# Designing a minibinder against serotonin N-acetyltransferase

The starting design is a 77-residue minibinder with two helices, and the second makes nearly all its contacts with the target, serotonin N-acetyltransferase. Every structure and binding outcome here comes from prediction, with nothing measured.

Target sequence: MQTGAEIRWLSGGDVYSAWELETAGYPPEEAASLEILQYRQREAGELFQGYYINTKLIGFVCGTRSFADHLTDASMKVHEAGGPTVCIHSVCVDVTWRRKGIALSLLQHYVRDISQNQTDVHQICLLSHQYLLPLYIKAGFSNIGLSSVVHGPDKWYECILNMERC

Starting design: QREDRLDELIREYEEAERLLEERDKKMEEVFRRLAEASSPEDIRELMAEYQRLAKTQQELDMFLDFLEQEIEEEAAR

Computed backbone of the complex, before any changes:
């Protein structure tokens, strides 16, 4: 991790900054709205984590709960409290801080934090472009194949991490 | 076996790095054209192009970070 860095739950006052990172990292048709990010921080705050250097938000991971066993169009809109699946929607890093391993650090911390502190979660899922699959595999996910979700012209692959419990 | 895997990772890294450089050049071109654009329609089209290039840049940066770590791990003894 970078000097002075910490990973923690996103503060409500930082949602606008997270939205700026989201819009810089995704085309307008794919980026989450400010209202959706506000909703997620409010209702699923433990699943919206930021990478901070001092007090500045540098990157984030955003997810919600679902009762489905994979990411769907419905799970992108609604947080289902108590659902055993965590769906990751966004991983963003500030453009001036890229190439420093921040995205992988965020993902590894996110998985570890859920495993230790959210014992009712049974799996984490996400959609990935083909060439990012190695990143998610290194973070502990398994590629389970092409997703049936159609989202723009791109092909999306489902990645799942099953939580092992004693 | 391990030497072949390290060579393959290095080639993949260099290929991804060239793609990132190409995207950087395209983004600079789009930025220059935005400075000269006066039509609202042209500005909207250039902004959309910039955003698509920015998404691809983020994804390539994340992939390069992954490859750097893999190369370091494969090279270690």

At one end of the interface, binder Q51, R52 and K55 rest on the target's Y26–P28 loop. In the middle, binder E59 hydrogen-bonds to target H129 and Y131, while binder M62 and F66 meet a nonpolar patch around target L135. Acidic binder residues pair with target R98, R99 and K138.

Each step tests one or two replacements on the current lead, the best design so far.

## Step 1: K55W and E73D

Q: Does the K55W, E73D variant enhance binding to the target?

A: No, predicted binding is essentially unaltered. Binder K55 lies against target Y26 and P27 and forms a salt bridge with E30. Tryptophan keeps Y26 and trades the others for packing on H129 and W156, perhaps an even exchange. Binder D73 preserves the salt bridge to target K138. The starting design remains the current lead.

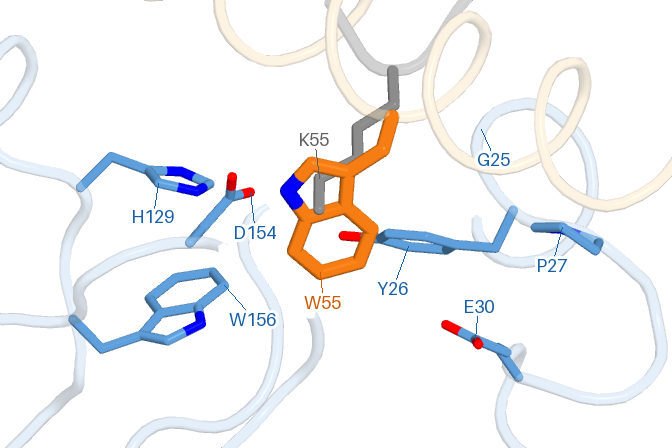
K55W near target Y26, E30, H129 and W156, with the old side chain gray, the new one orange and target residues blue. The close-ups each come from a single predicted structure, whose polar contacts are dashed; a bond that most other predictions lack is treated as absent in the text.

## Step 2: Y50M

Q: Rank Y50M against the current lead: which binds more strongly?

A: The variant appears stronger in the prediction and is carried forward. Neither side chain at binder position 50 steadily touches the target, so the effect may be indirect. Binder A48, Q51 and M62 gain contacts with target P28, the T23 backbone and L104, respectively, while binder F63 leaves target Y131 and binder E73 leaves target K138.

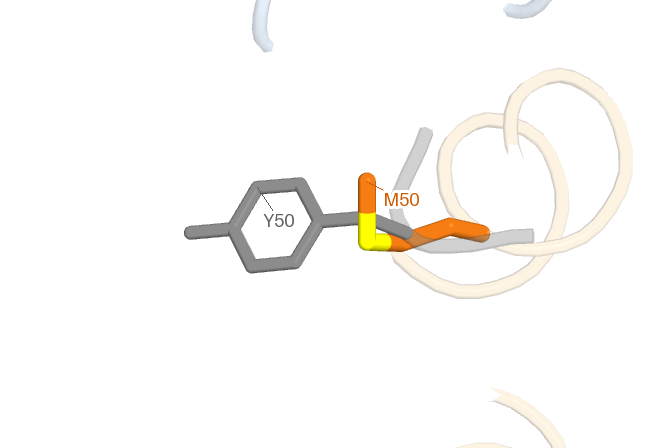
Y50M, with no target residue close enough to draw.

## Step 3: D65Q and E70D

Q: With D65Q and E70D, would the complex be more or less stable?

A: Far less stable, by prediction, and the pair is dropped. In the current lead, binder D65 pairs with target R99 and hydrogen-bonds to the G101 backbone, while binder E70 pairs with target K138. The variant cannot be placed reliably on the target. Glutamine removes a charge and aspartate shortens a reach, but this step cannot separate their effects.

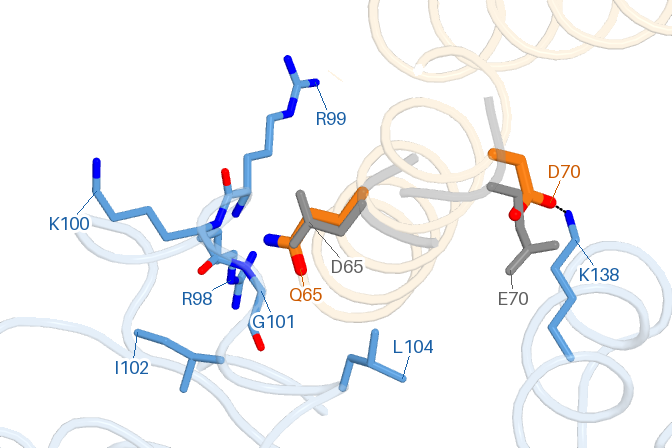
D65Q and E70D, with target R98 through I102, L104 and K138.

## Step 4: R5I and A54T

Q: What's the likely effect of R5I with A54T?

A: Likely a loss in binding, so neither stays. Isoleucine removes the positive charge of binder R5 from near target K138, which ought to help. Binder A54 grazes target A24, G25 and R98, whereas threonine grazes only A24. Binder A48, Q51 and R52 lose contacts along target T23–P28, so the branched threonine may nudge that stretch away.

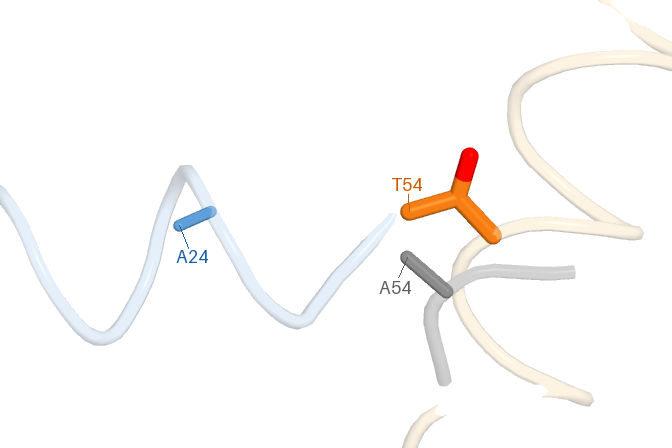
A54T beside target A24.

## Step 5: K55R and E70D

Q: With K55R and E70D, is binding tightened or loosened?

A: Tightened, by the look of the model, and both are kept. Binder R55 retains lysine's contacts and adds packing on target H129 and a salt bridge to D154, plausibly through its longer reach and broad charged tip. Binder D70 gives up the salt bridge to target K138, which binder E12 takes over. Neither replacement is tested alone, but tolerance of E70D here points to D65Q as the trouble in step 3.

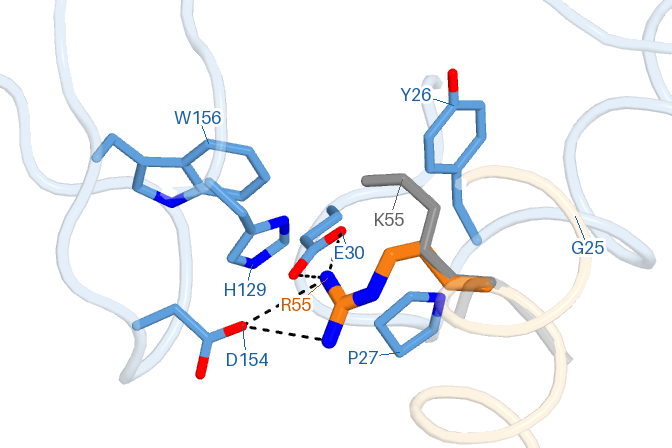
K55R among target Y26, P27, E30, H129 and D154.

## Step 6: F63A

Q: Is F63A an upgrade?

A: No, it is a large predicted downgrade and is discarded. Binder F63 covers target L132, P134 and L135, while alanine only brushes Y131 and L132. Binder M62 also loses target L135. The ring probably fills a nonpolar space that a methyl group leaves open.

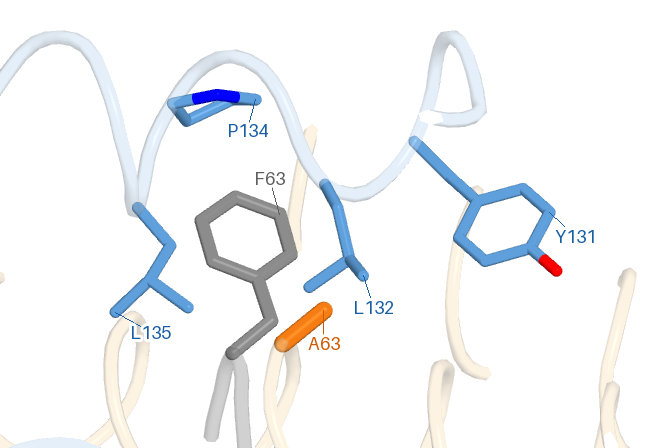
F63A beside target Y131, L132, P134 and L135.

## Step 7: M47R

Q: Does M47R enhance binding?

A: No, computed binding is about the same, and M47 stays. Neither side chain at this binder position makes a lasting target contact, so the new charge apparently has nothing to act on.

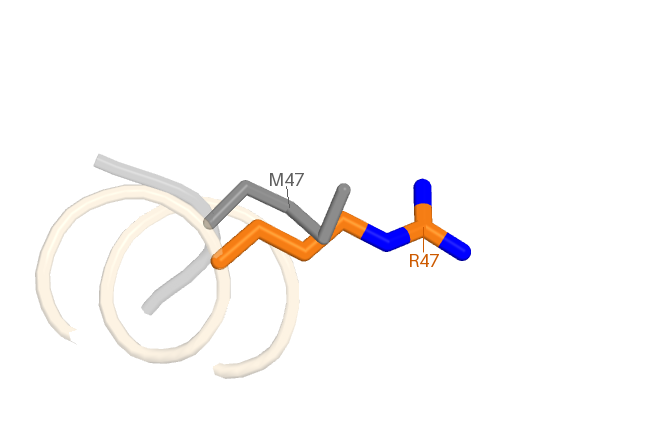
M47R, with no target residue within drawing distance.

## Step 8: E12Q and Q51G

Q: Which binds more strongly, the E12Q, Q51G variant or the current lead?

A: Neither; they look equivalent in the prediction, and the current lead stands. Binder Q12 loses the salt bridge to target K138, and binder G51 loses the packing on target P27 and P28. The lost contacts may be peripheral, or offset by new packing of binder R55 on target E30 and binder D70 on target K138.

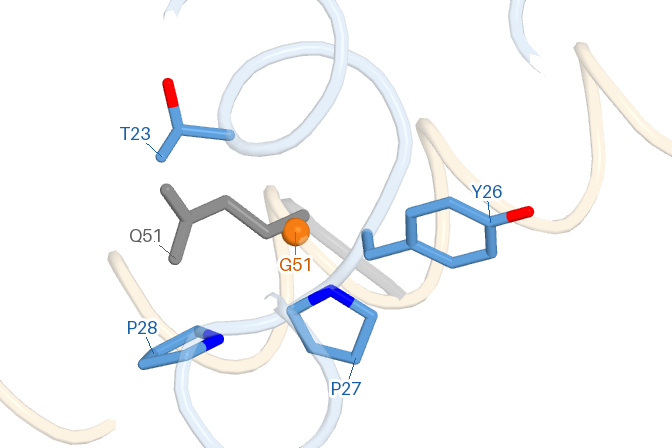
Q51G near target T23, Y26, P27 and P28.

## Step 9: T56M and D61H

Q: If T56M and D61H went in, would the complex be more or less stable?

A: The model makes it much less stable, and the pair is set aside. Binder M56 rests on target Y131, which threonine hardly reaches. Binder D61 lies against target R98 and R99, whereas histidine hydrogen-bonds to R98 and loses R99. Removing a negative charge beside these arginines may be costly, though the replacements are not separated here.

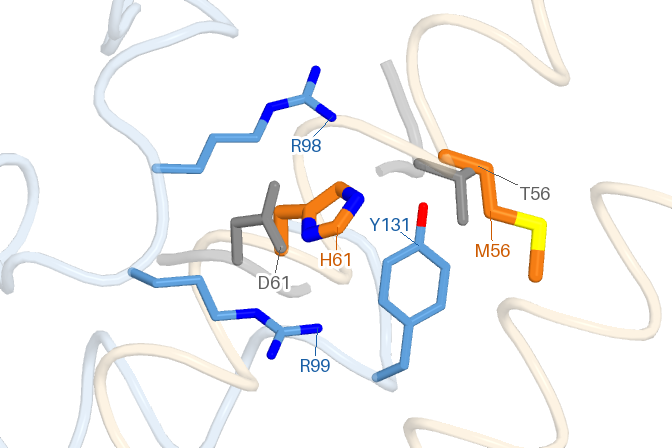
D61H and T56M, with target R98, R99 and Y131.

## Step 10: Q58F and Q69E

Q: What's the likely effect of Q58F with Q69E?

A: Likely a gain in binding, and both join the current lead. Binder Q58 hydrogen-bonds to target R98 and the backbone of G25 and V93. Phenylalanine trades those bonds for broad packing on V91, C92, V93, R98 and A103, a largely nonpolar pocket. Binder E69 touches target L104 less than glutamine does. The ring is the more plausible source of the gain.

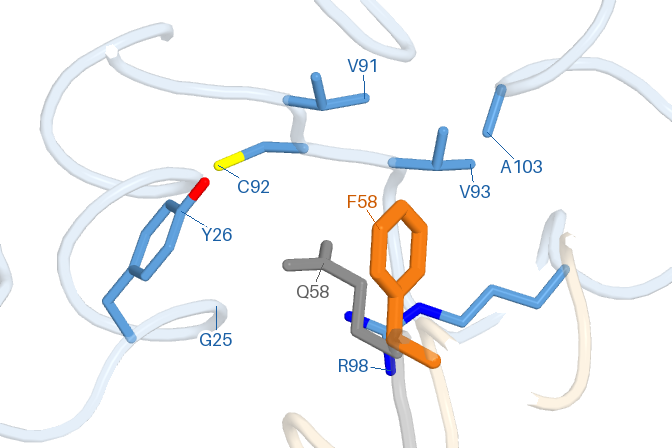
Q58F among target V91, C92, V93, R98 and A103.

## Step 11: M62I

Q: Does M62I tighten or loosen binding?

A: It loosens predicted binding sharply, so methionine stays. Binder M62 reaches target A103, L107 and L135. Isoleucine keeps L135 and picks up L132 but loses the other two. Both are hydrophobic, so the shorter, branched shape is the probable problem.

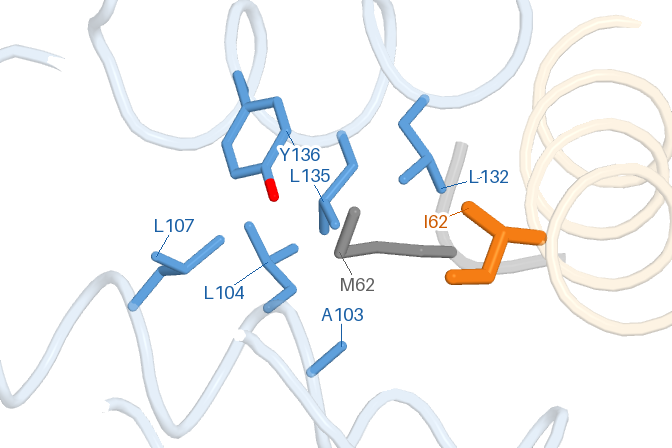
M62I among target A103, L107, L132 and L135.

## Step 12: F58M

Q: Is F58M an upgrade?

A: No, the model calls it a downgrade, and F58 stays. Binder M58 keeps target C92 and R98 but shifts toward G25 and Y26, leaving V91, V93 and A103. A flat ring seems to fill this pocket better than a flexible chain, supporting the reading of step 10.

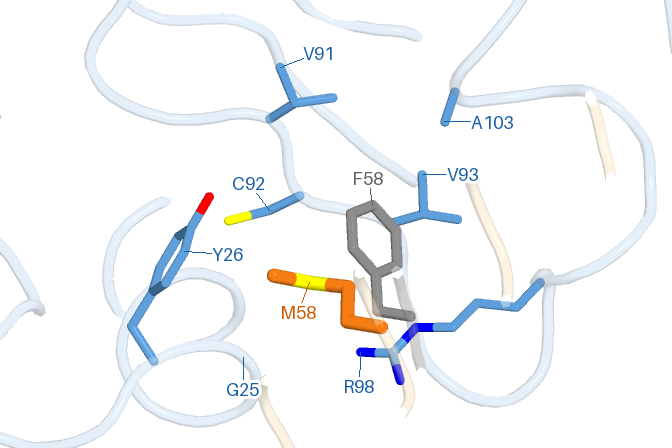
F58M near target G25, Y26, V91, V93 and A103.

## Step 13: T56M

Q: Does T56M alone enhance binding?

A: Yes, it enhances predicted binding and is adopted. In the current lead, binder T56 both touches and hydrogen-bonds to target Y131. Methionine keeps only the packing, perhaps fitting the ring better. This implicates D61H in step 9, although the binder has changed since then.

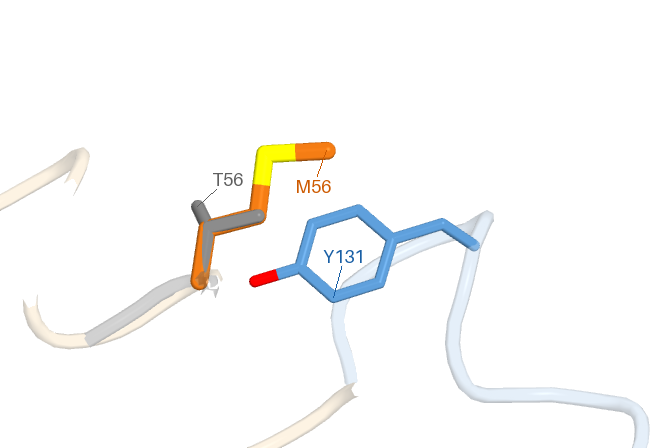
T56M against target Y131.

## Step 14: E69W

Q: How does E69W rank against the current lead?

A: Their computed binding looks equivalent, so E69 remains. Binder E69 only skims target L104, and tryptophan finds no stable contact, suggesting that its bulk goes unused.

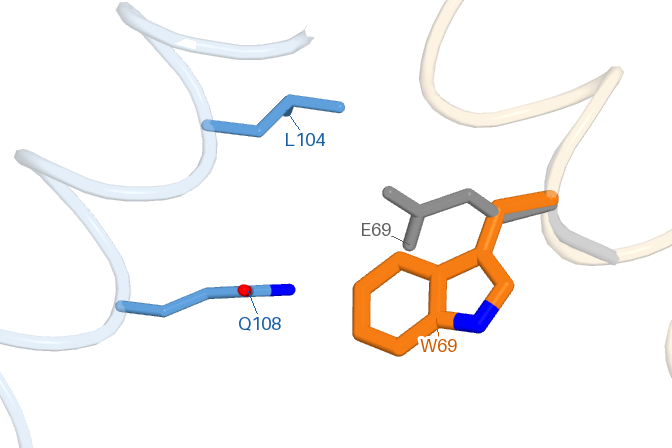
E69W near target L104 and Q108.

## Step 15: E59F

Q: Would E59F make the complex more or less stable?

A: Far less stable in the model, so it is rejected. Binder E59 hydrogen-bonds to target H129 and Y131 and lies against Y131 and L132. Phenylalanine keeps only the L132 contact, probably leaving those polar groups without their partner.

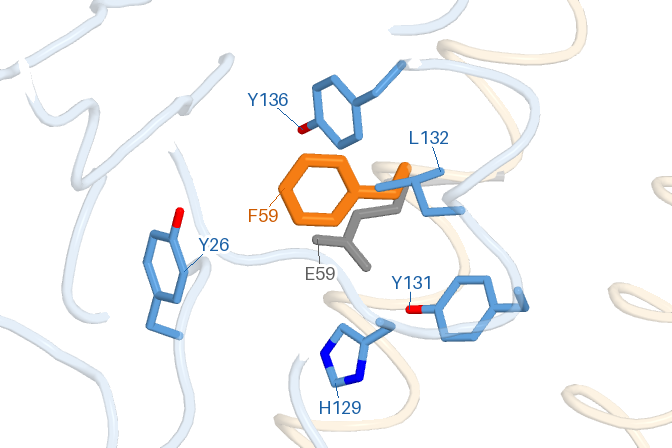
E59F near target H129, Y131 and L132.

## The final design

The best design overall comes from step 13 and carries Y50M, K55R, T56M, Q58F, Q69E and E70D. It is predicted to bind far better than the start, with a confidently modelled interface.

Final design: QREDRLDELIREYEEAERLLEERDKKMEEVFRRLAEASSPEDIRELMAEMQRLARMQFELDMFLDFLEEDIEEEAAR

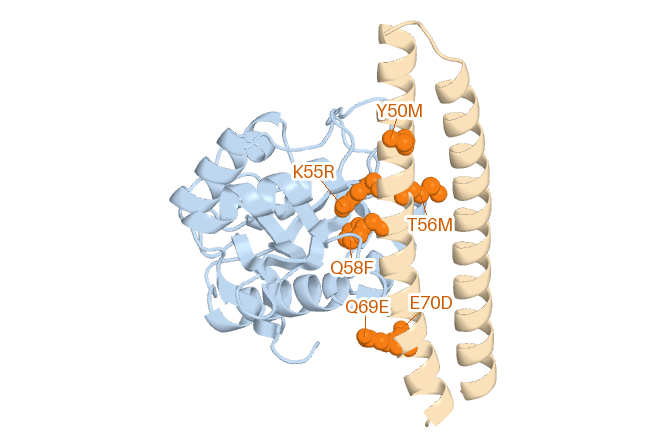
The final complex, with the target pale blue, the binder pale orange and side chains that differ from the start as orange spheres.

## What this target wants

The predictions favor a nonpolar core on the binder's second helix: an aromatic ring at 58 against target V91–V93, unbranched methionine at 62 reaching target A103 and L107, and phenylalanine at 63 over target P134 and L135. Methionine at 56 suits target Y131, and methionine at 50 helps without direct contact.

Around this core, they favor glutamate at binder position 59 for target H129 and Y131, and probably aspartates at 61 and 65 near target R99. Arginine also seems to suit 55, where it finally hydrogen-bonds to target Y26 and the G25 and V91 backbone.

They argue against alanine at 63, isoleucine at 62, methionine at 58 and phenylalanine at 59. Less certainly, they disfavor neutralizing 61 or 65 and enlarging 54. Binder positions 12, 47, 51, 69 and 73 appear more forgiving of the replacements tried.